# Fitting a minibinder to an ACT domain

How can a small protein cover a greasy patch while also satisfying the polar groups around it? The site on this ACT domain-containing protein from a Gemmatimonadota bacterium combines a helix bearing leucine, phenylalanine and arginine with a strand whose backbone offers hydrogen bonds. Structures and binding effects alike are computed here, so read each as a prediction, not a measurement.

Target sequence: MIARYRLSALMENSSALLLRFFACLVRHRIEILGIACTNPAGSPVYEMELSVRADADHVRRAVKQIGAFVGVVEIDYRMEEDDAPQVPSSRGGS

Starting 94-residue minibinder: NIKKSMKRARKKAEKTLDKLIKKNPSLKDEKDEILEAFDAVIEDAEEAEAAEEAEADEEEVDDLEYYLIQTIKLVAKLKLALKDDKALYLPIPA

Here is the predicted structure of the unmutated complex.
């Protein structure tokens, strides 16, 4: 099942780690839709947020592998609900 | 053959990185680290082919080479943005 996901990673500021990170995503056929990256005030660790489109199983496997990389403090993902934020479908009674 | 494609990708990666360094000399200090990481990515890809994930038909191998070169450009952009603690928001990488 292909869906949109948001990946959140906290990782070291290393060009090598960044390369391995993106290569892992590409190898698992994860389409990167957008990237937001910040590094607070010279911290050795920076925050990475990605919006991706991929198969659920591919994201799960990629995130598991990336989480094992030396230098990745944490990584998590969640499915993005595109709209229907709260379809007040009026709950016709259950 | 994945080994030939990856050797080609490795040569292309170095050339691409040299071009980026010419445009942005501050990347010079990261060249060796990036190429070392690239070698590790190639090893991962070759191990995946040798294992039961032998989906390395010529089409997939060519796609992987292409996308690996794109990741070098992405890493360069991120490293440049991170020099100033800038949020970098990129449209879809090719």
């Amino acid at each position: 099942m292909i869906a949109r996901y948001r990946l959140s990673a906290l990782m070291e500021n290393s060009s090598a780690l960044l390369l391995r990170f993106f290569a892992c995503l590409v190898r698992h056929r994860i389409e990167i839709l957008g990237i937001a990256c910040t590094n607070p005030a010279g911290s050795p660790v920076y925050e990475m947020e990605l919006s991706v489109r991929a198969d659920a199983d591919h994201v799960r496997r990629a995130v598991k592998q990336i989480g094992a990389f030396v230098g990745v403090v944490e990584i998590d993902y969640r499915m993005e609900e595109d709209d229907a934020p709260q379809v007040p479908s009026s709950r016709g009674g259950s | 053959n994945i080994k030939k494609s990856m050797k080609r990708a490795r040569k292309k990666a170095e050339k691409t990185l040299d071009k980026l360094i010419k445009k942005n000399p501050s990347l010079k200090d990261e060249k060796d680290e990036i190429l070392e990481a690239f070698d590790a990515v190639i090893e991962d890809a070759e191990e995946a082919e040798a294992a039961e994930e032998a989906e390395a038909d010529e089409e997939e191998v060519d796609d992987l080479e292409y996308y690996l070169i794109q990741t070098i450009k992405l890493v360069a952009k991120l490293k440049l943005a991170l020099k100033d603690d800038k949020a970098l928001y990129l449209p879809i990488p090719a």

The binder presents its second and third helices and a short strand to the site. Each trial edits the running best, initially the starting design. Edited residues always belong to the binder, and the partners they contact belong to the target.

## The second helix and its surroundings

Problem 1. Binder Ile34 packs against target Ser15, and strand residue Leu90 forms a backbone hydrogen bond with Ile35. Is the I34N, L90Y variant predicted to bind more strongly than the running best, or more weakly?

Solution. More weakly, and it has no reliable pose. Asparagine may put a polar group where a hydrocarbon fits, or tyrosine may crowd the strand; the trial cannot separate the two.

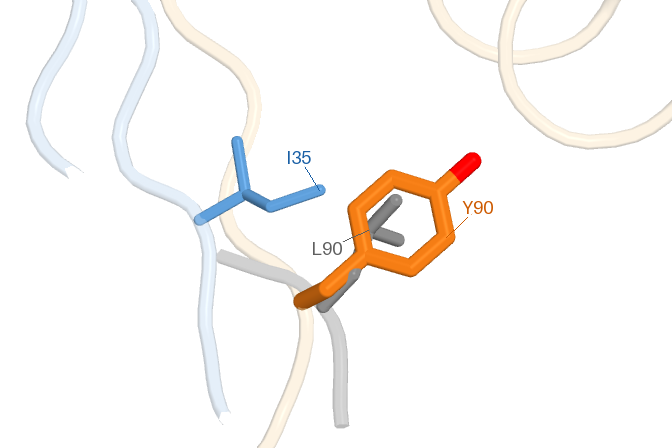
L90Y beside target Ile35, with the old side chain gray, the new one orange and the target blue. Each close-up shows one of several predicted models, with close polar atoms joined by dashes; the description keeps to bonds found in a majority of the models.

Problem 2. On the second helix, Glu30 hydrogen-bonds to target Ser15 and Asp44 grazes Arg20, while loop residue Glu60 forms a salt bridge with Arg29. Do E30L, D44E and E60D make the modelled association less stable?

Solution. Yes, it becomes less stable, and the binder's placement is uncertain. Leucine cannot make the side-chain hydrogen bond, and both acids change their reach, but no single cause stands out.

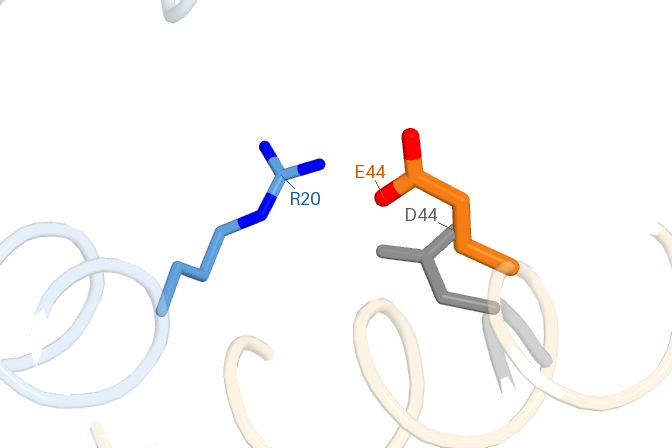
D44E near target Arg20, with the variant laid onto the earlier design's pose.

Problem 3. Glu33, on the second helix, hydrogen-bonds to target Ser14 and packs against Ala16; Glu60 pairs with Arg29. Would E33Q and E60D make the binder better?

Solution. Probably not; it looks worse, with no dependable pose. Glu33 sits near the start of a target helix, where negative charge is often favorable, so neutralizing it may cost something. However, E60D has now appeared in both this setback and the last.

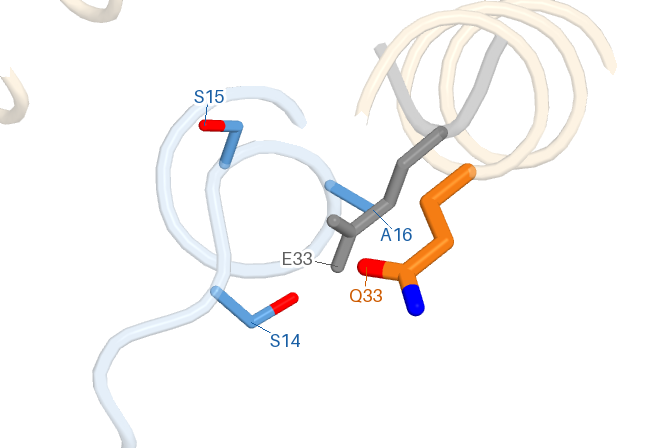
E33Q beside target Ser14, Ser15 and Ala16.

Problem 4. Ala37, on the second helix, lies against target Ala16 and Leu19, and Leu74, on the third, against Phe22 and Ile35. Are A37V and L74W likely to harm binding?

Solution. Yes, the predicted harm is large, and no convincing pose emerges. Both edits add bulk where the proteins already meet, so crowding is plausible.

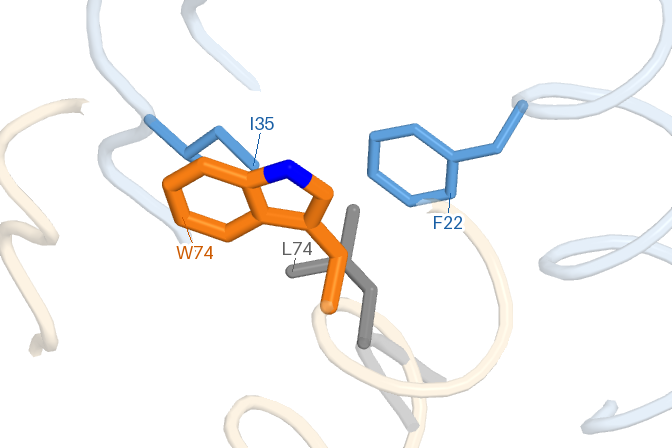
L74W beside target Phe22 and Ile35.

Problem 5. Ala37 packs against target Ala16 and Leu19, Phe38 also meets Leu19, and loop residue Asp85 brushes Asn39, Pro40 and Ala41. Should A37G, F38L and D85N give a stronger or a weaker binder?

Solution. A stronger one, by prediction, and it becomes the running best. Gly37 and Leu38 touch the target only lightly, and Asn85 has no lasting contact. Binder Glu33, however, gains packing against Ser14 and Ser15 and a hydrogen bond to the Ser15 backbone. Smaller side chains may let the helix settle more favorably, though no edit can be credited alone.

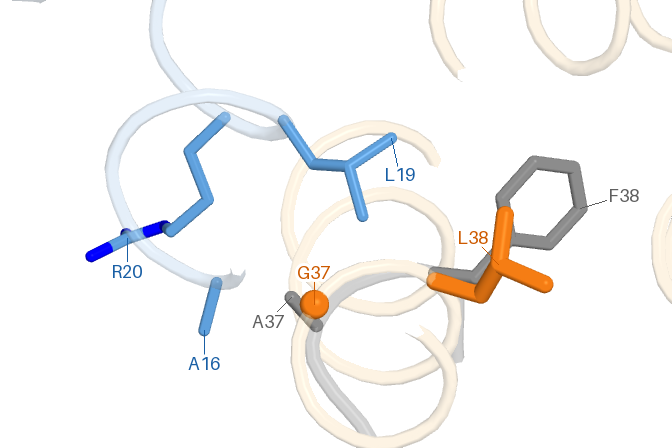
A37G and F38L opposite target Ala16, Leu19 and Arg20.

## The third helix and the strand

Problem 6. Leu78, on the third helix, packs against target Leu18, Phe22, Cys37 and Met48. Strand residue Tyr89 lies on Ala36, and Pro93, just beyond, has no regular partner. Do L78I, Y89E and P93V destabilize the predicted association?

Solution. No, stability is about the same, and the running best stands. Ile78 keeps only Phe22, and Glu89 and Val93 make glancing contacts. Binder residues 90 and 92 gain backbone hydrogen bonds to Ile35 and Leu33, which may offset the lost packing.

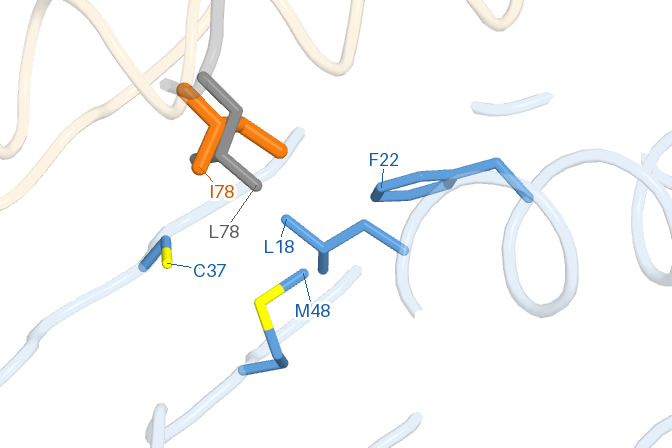
L78I among target Leu18, Phe22, Cys37 and Met48.

Problem 7. Leu78 occupies that same hydrophobic pocket, while on the strand Leu88 skims target Ile35, Ala36 and Cys37, and Tyr89 rests on Ala36. Would L78M, L88K and Y89R improve the binder?

Solution. Probably not; it looks unchanged. Flexible Met78 keeps leucine's partners and reaches Tyr46, whereas Lys88 only grazes Asn39 and Arg89 has no stable contact. The pocket seems to accept another medium-sized hydrophobic residue, and the packing of Tyr89 appears dispensable.

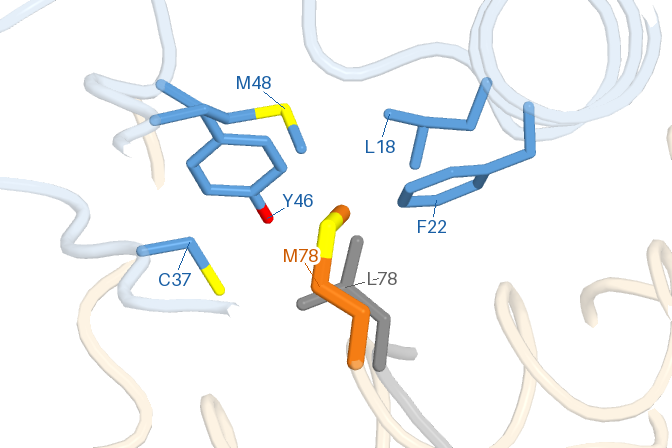
L78M among target Leu18, Phe22, Cys37, Tyr46 and Met48.

Problem 8. Loop residue Glu59 brushes target Arg29, Leu78 fills its pocket, and Leu82, one helical turn later, packs against Cys37 and Tyr46. Are E59Q, L78M and L82N likely to be harmful to binding?

Solution. No, they are likely neutral and are not kept. Gln59 loses its faint contact, Met78 again adds Tyr46, and Asn82 retains Tyr46 but not Cys37. Position 82 apparently tolerates a polar residue.

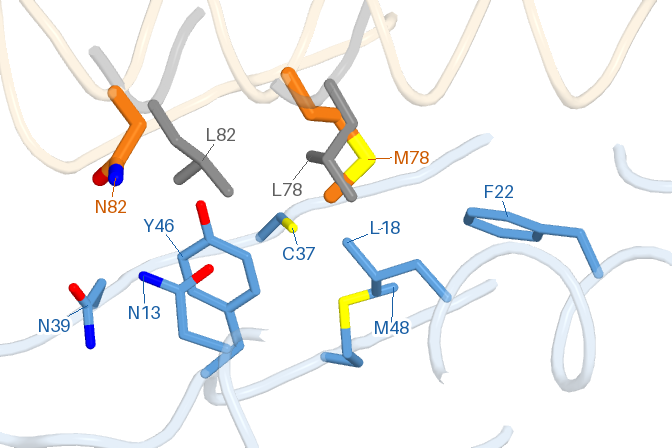
L78M and L82N with target Leu18, Phe22, Cys37, Asn39 and Tyr46 among their neighbors.

## The face of the target helix

Problem 9. Glu33 hydrogen-bonds to target Ser14 and the Ser15 backbone, Gly37 lightly touches Ala16 and Leu19, and Leu74 packs against Phe22. Is the E33D, G37V, L74K variant expected to bind more strongly or more weakly?

Solution. Far more weakly, without a trustworthy pose. Aspartate shortens the acid's reach, valine adds bulk, and lysine brings charge to an aromatic surface. Trial 4 also paired Val37 with a replacement for Leu74, so their effects remain entangled.

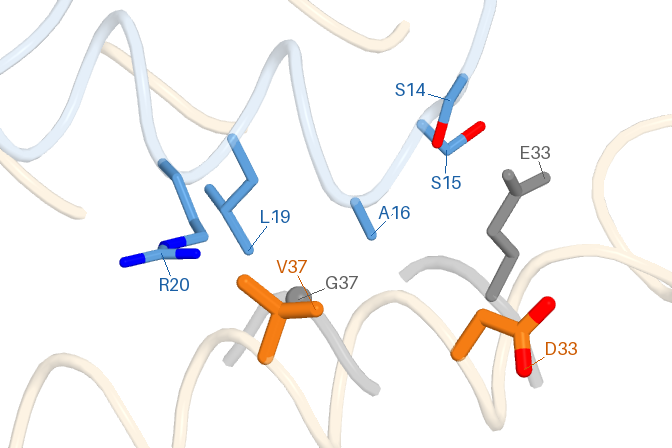
E33D and G37V opposite target Ser14, Ser15, Ala16, Leu19 and Arg20.

Problem 10. Val41, on the second helix, packs against target Leu19, Arg20 and Ala23; Val75, on the third, meets Ser15, Leu18, Leu19 and Phe22. Do V41L and V75I make the computed association less stable?

Solution. Yes, stability falls, and the pose is unresolved. Each edit adds just one carbon while staying hydrophobic, suggesting that at least one of these positions has little spare room.

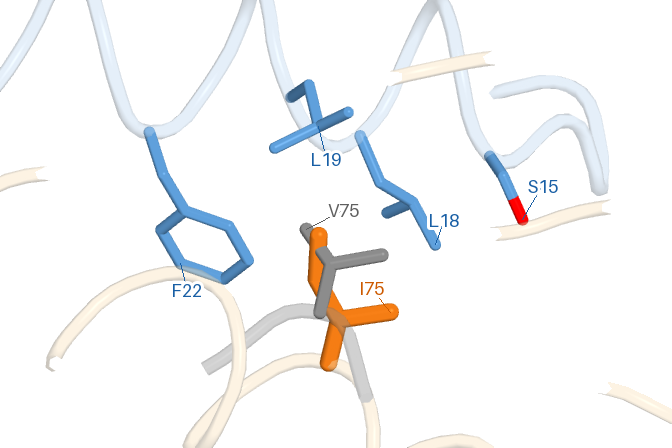
V75I against target Ser15, Leu18, Leu19 and Phe22.

Problem 11. Gly37 grazes target Ala16 and Leu19, Leu88 skims Ile35 through Cys37, and Leu90 packs against Ile35. Would G37N, L88F and L90M make a better binder?

Solution. Probably not; the model looks worse. Asn37 packs against Ala16 and Leu19, and Phe88 and Met90 form backbone hydrogen bonds with Cys37 and Ile35. Yet binder Glu30 loses its bond to Ser15, and Glu33 trades Ser14 for Ser15. A larger residue at 37 may disturb this polar network enough to outweigh the strand's gains.

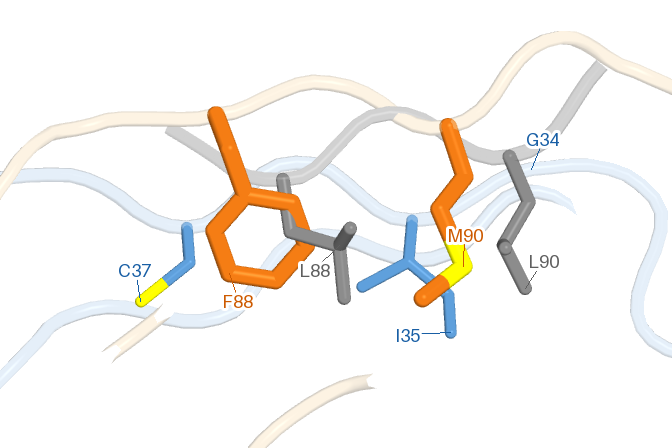
L88F and L90M along target Gly34, Ile35 and Cys37.

Problem 12. Thr71, on the third helix, packs against target Leu19, Phe22 and Ala23. Loop residue Lys86 brushes Cys37, and Leu90 lies on Ile35. Are T71G, K86G and L90I likely to harm binding?

Solution. No, the predicted benefit is large, and this becomes the running best. Both glycines touch the target only faintly, and Ile90 forms a backbone hydrogen bond with Ile35. Binder Leu38, Asp44 and Tyr66 gain packing against Leu19, Arg20 and Val26, respectively. Removing threonine may let the helices nestle together, and β-branched isoleucine suits a strand, but neither effect is isolated.

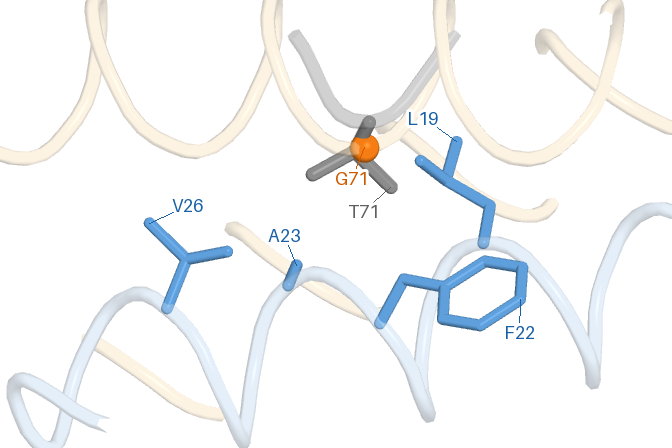
T71G facing target Leu19, Phe22, Ala23 and Val26.

## The pocket and the strand edge

Problem 13. Glu52, on the second helix, has no regular target partner. Val75 packs against Leu18, Leu19 and Phe22, and Leu88 makes a backbone hydrogen bond with Cys37. Do E52Y, V75I and L88Q give a stronger or a weaker predicted binder?

Solution. A weaker one. The edited positions keep their contact patterns, but binder Lys79 loses its packing against Ser15. The contacts explain little, although a second setback involving V75I hints that valine fits better.

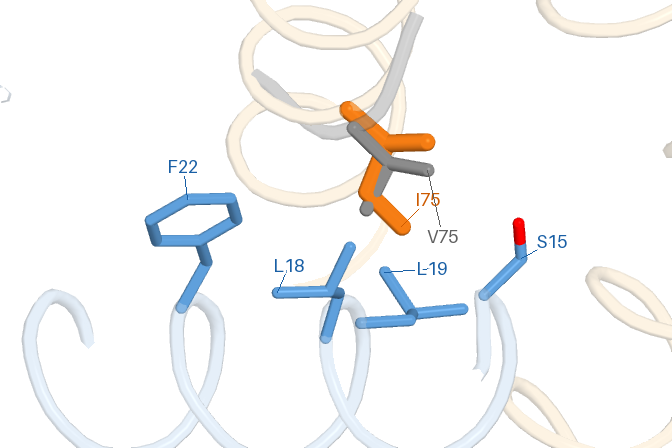
V75I beside target Ser15, Leu18, Leu19 and Phe22.

Problem 14. Leu78 packs against target Leu18, Phe22, Cys37 and Met48, Gly86 grazes Cys37, and Leu88 bonds to the Cys37 backbone. Do L78W, G86F and L88W destabilize the modelled association?

Solution. Yes, it becomes less stable. Trp78 adds Ile35 to its partners, but Phe86 finds no steady contact and the backbone bond of Trp88 moves to Ile35. Binder Lys79 loses a hydrogen bond to Tyr46, and Asp44 its packing against Arg20. The large rings may be displacing the binder.

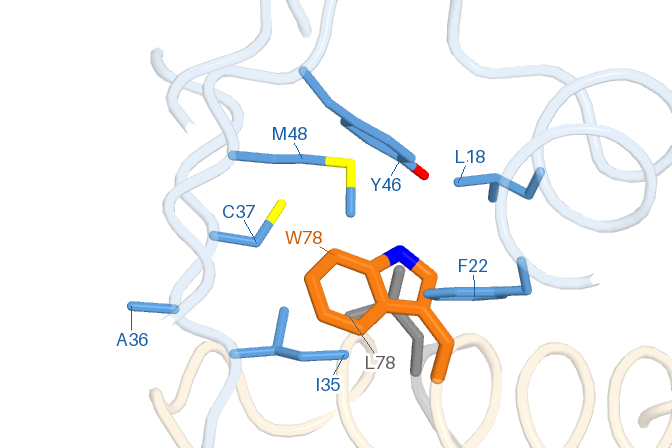
L78W with target Leu18, Phe22, Ile35, Cys37 and Met48 among its neighbors.

Problem 15. Leu82 packs against target Cys37 and Tyr46, and Leu88 hydrogen-bonds to the Cys37 backbone. Would L82N and L88F make the binder better?

Solution. Probably, yes, and the variant becomes the running best. Asn82 hydrogen-bonds to Tyr46 and the Asn39 backbone, so an amide seems suited to this polar rim. Phe88 keeps its backbone bond and adds packing against Cys37. Both edits appeared earlier in trials that brought no improvement, so their value may depend on the surrounding sequence.

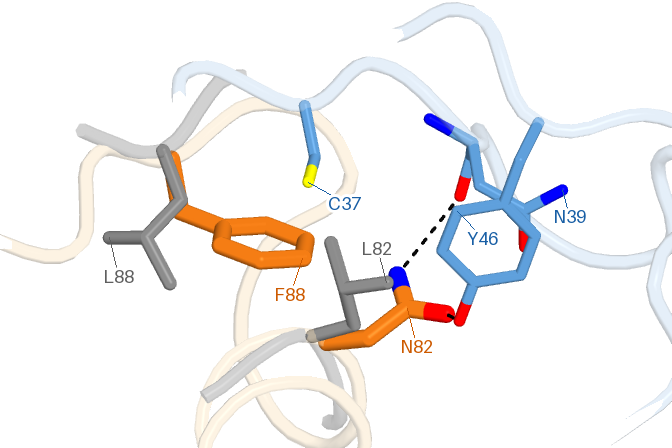
L88F and L82N beside target Cys37, Asn39 and Tyr46.

## The third helix and its flanking loops

Problem 16. On the third helix, Tyr67 packs against target Ala23, Val26 and Arg27, and Leu74 against Phe22. Are Y67F and L74T likely to be harmful to binding?

Solution. Yes, the expected harm is large. Phe67 and Thr74 keep the same partners, while binder Asn82 loses its bond to the Asn39 backbone. That hardly explains so large a drop. Threonine may cover Phe22 less well and is less comfortable in a helix, but the missing tyrosine hydroxyl could also matter.

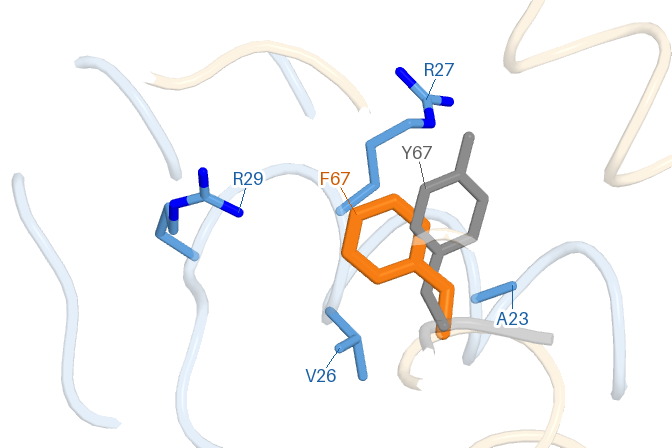
Y67F near target Ala23, Val26, Arg27 and Arg29.

Problem 17. Glu30 hydrogen-bonds to target Ser15. In the loop, the Glu59 backbone bonds to Arg29, and Glu60 forms a salt bridge with Arg27 and a hydrogen bond with His28. Is the E30L, E59T, E60R variant predicted to bind more strongly or more weakly?

Solution. Neither; it is predicted to bind equivalently, and the running best stays. Leu30 merely brushes Ser15, and Thr59 and Arg60 have no lasting contacts. These polar links may contribute little because water competes for them. The earlier setbacks with E60D therefore do not show that a salt bridge is required.

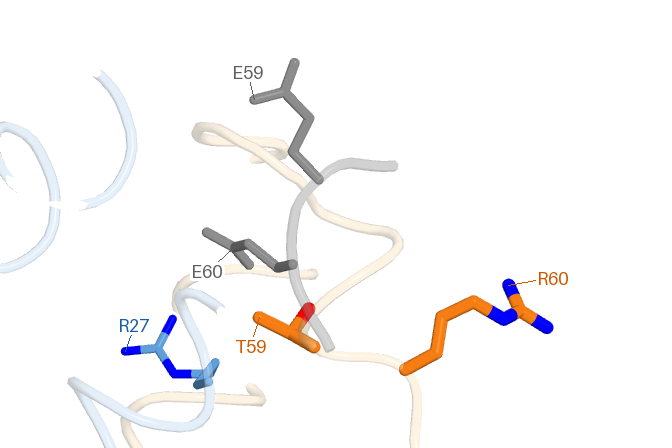
E60R and E59T near target Arg27, with the old binder laid onto the new pose.

Problem 18. Glu59 bonds through its backbone to target Arg29, Gly86 makes a backbone bond with Asn39, and Leu78 packs against Leu18, Phe22, Cys37 and Tyr46. Do E59K, L78A and G86A make the predicted association less stable?

Solution. Yes, it becomes less stable. Ala86 keeps its bond, but Lys59 only grazes Arg29, Ala78 scarcely reaches Leu18 and Phe22, and binder Asn82 loses its bond to Asn39. An underfilled pocket is a plausible cause, since other changes at 59 were tolerated.

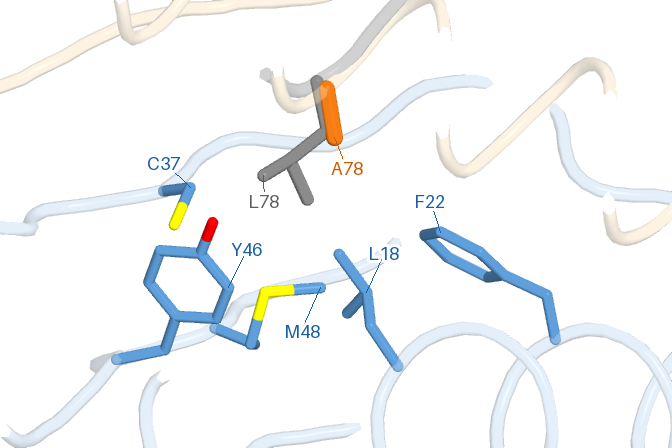
L78A among target Leu18, Phe22, Cys37, Tyr46 and Met48.

## What this target wants

The best design overall comes from trial 15 and carries A37G, F38L, T71G, L82N, D85N, K86G, L88F and L90I. It is predicted to bind far better than the start, with a confidently modelled interface.

Final sequence: NIKKSMKRARKKAEKTLDKLIKKNPSLKDEKDEILEGLDAVIEDAEEAEAAEEAEADEEEVDDLEYYLIQGIKLVAKLKLANKDNGAFYIPIPA

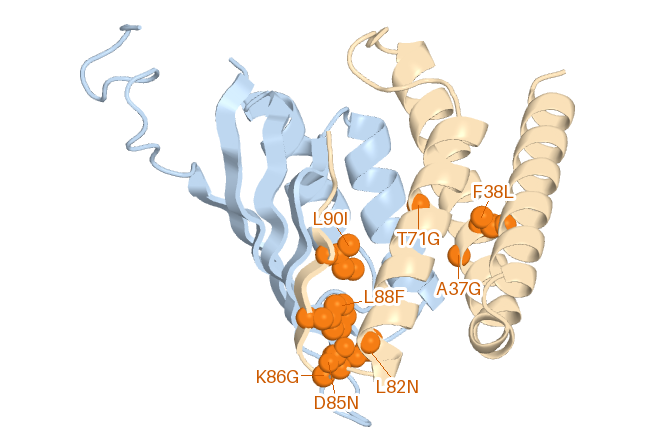
The final complex, with the target pale blue, the binder pale orange and side chains that differ from the start shown as orange spheres.

The predictions favor a closely fitted hydrophobic center over target Leu18, Leu19 and Phe22. On the binder, that means valine at 41 and 75, leucine at 38 and 74, and a medium-sized hydrophobic residue at 78, with Tyr67 covering target Val26 and its neighbors. Glycine at 37 and 71 appears to leave room for the target helix.

Around this center, the models favor binder Glu33 near target Ser14 and Ser15, Asp44 paired with Arg20, and Lys79 and Asn82 hydrogen-bonded to Tyr46. Binder Gly86, Phe88, Ile90 and Ile92 pair through their backbones with target Asn39, Cys37, Ile35 and Leu33. The acids at binder positions 30, 59 and 60 look less essential.

Because edits came in groups, the warnings are inferences. The predictions argue against replacing binder Leu74, adding bulk at 37 or 75, and putting either alanine or tryptophan at 78. They favor side chains sized to the available space over those that simply touch more of the target.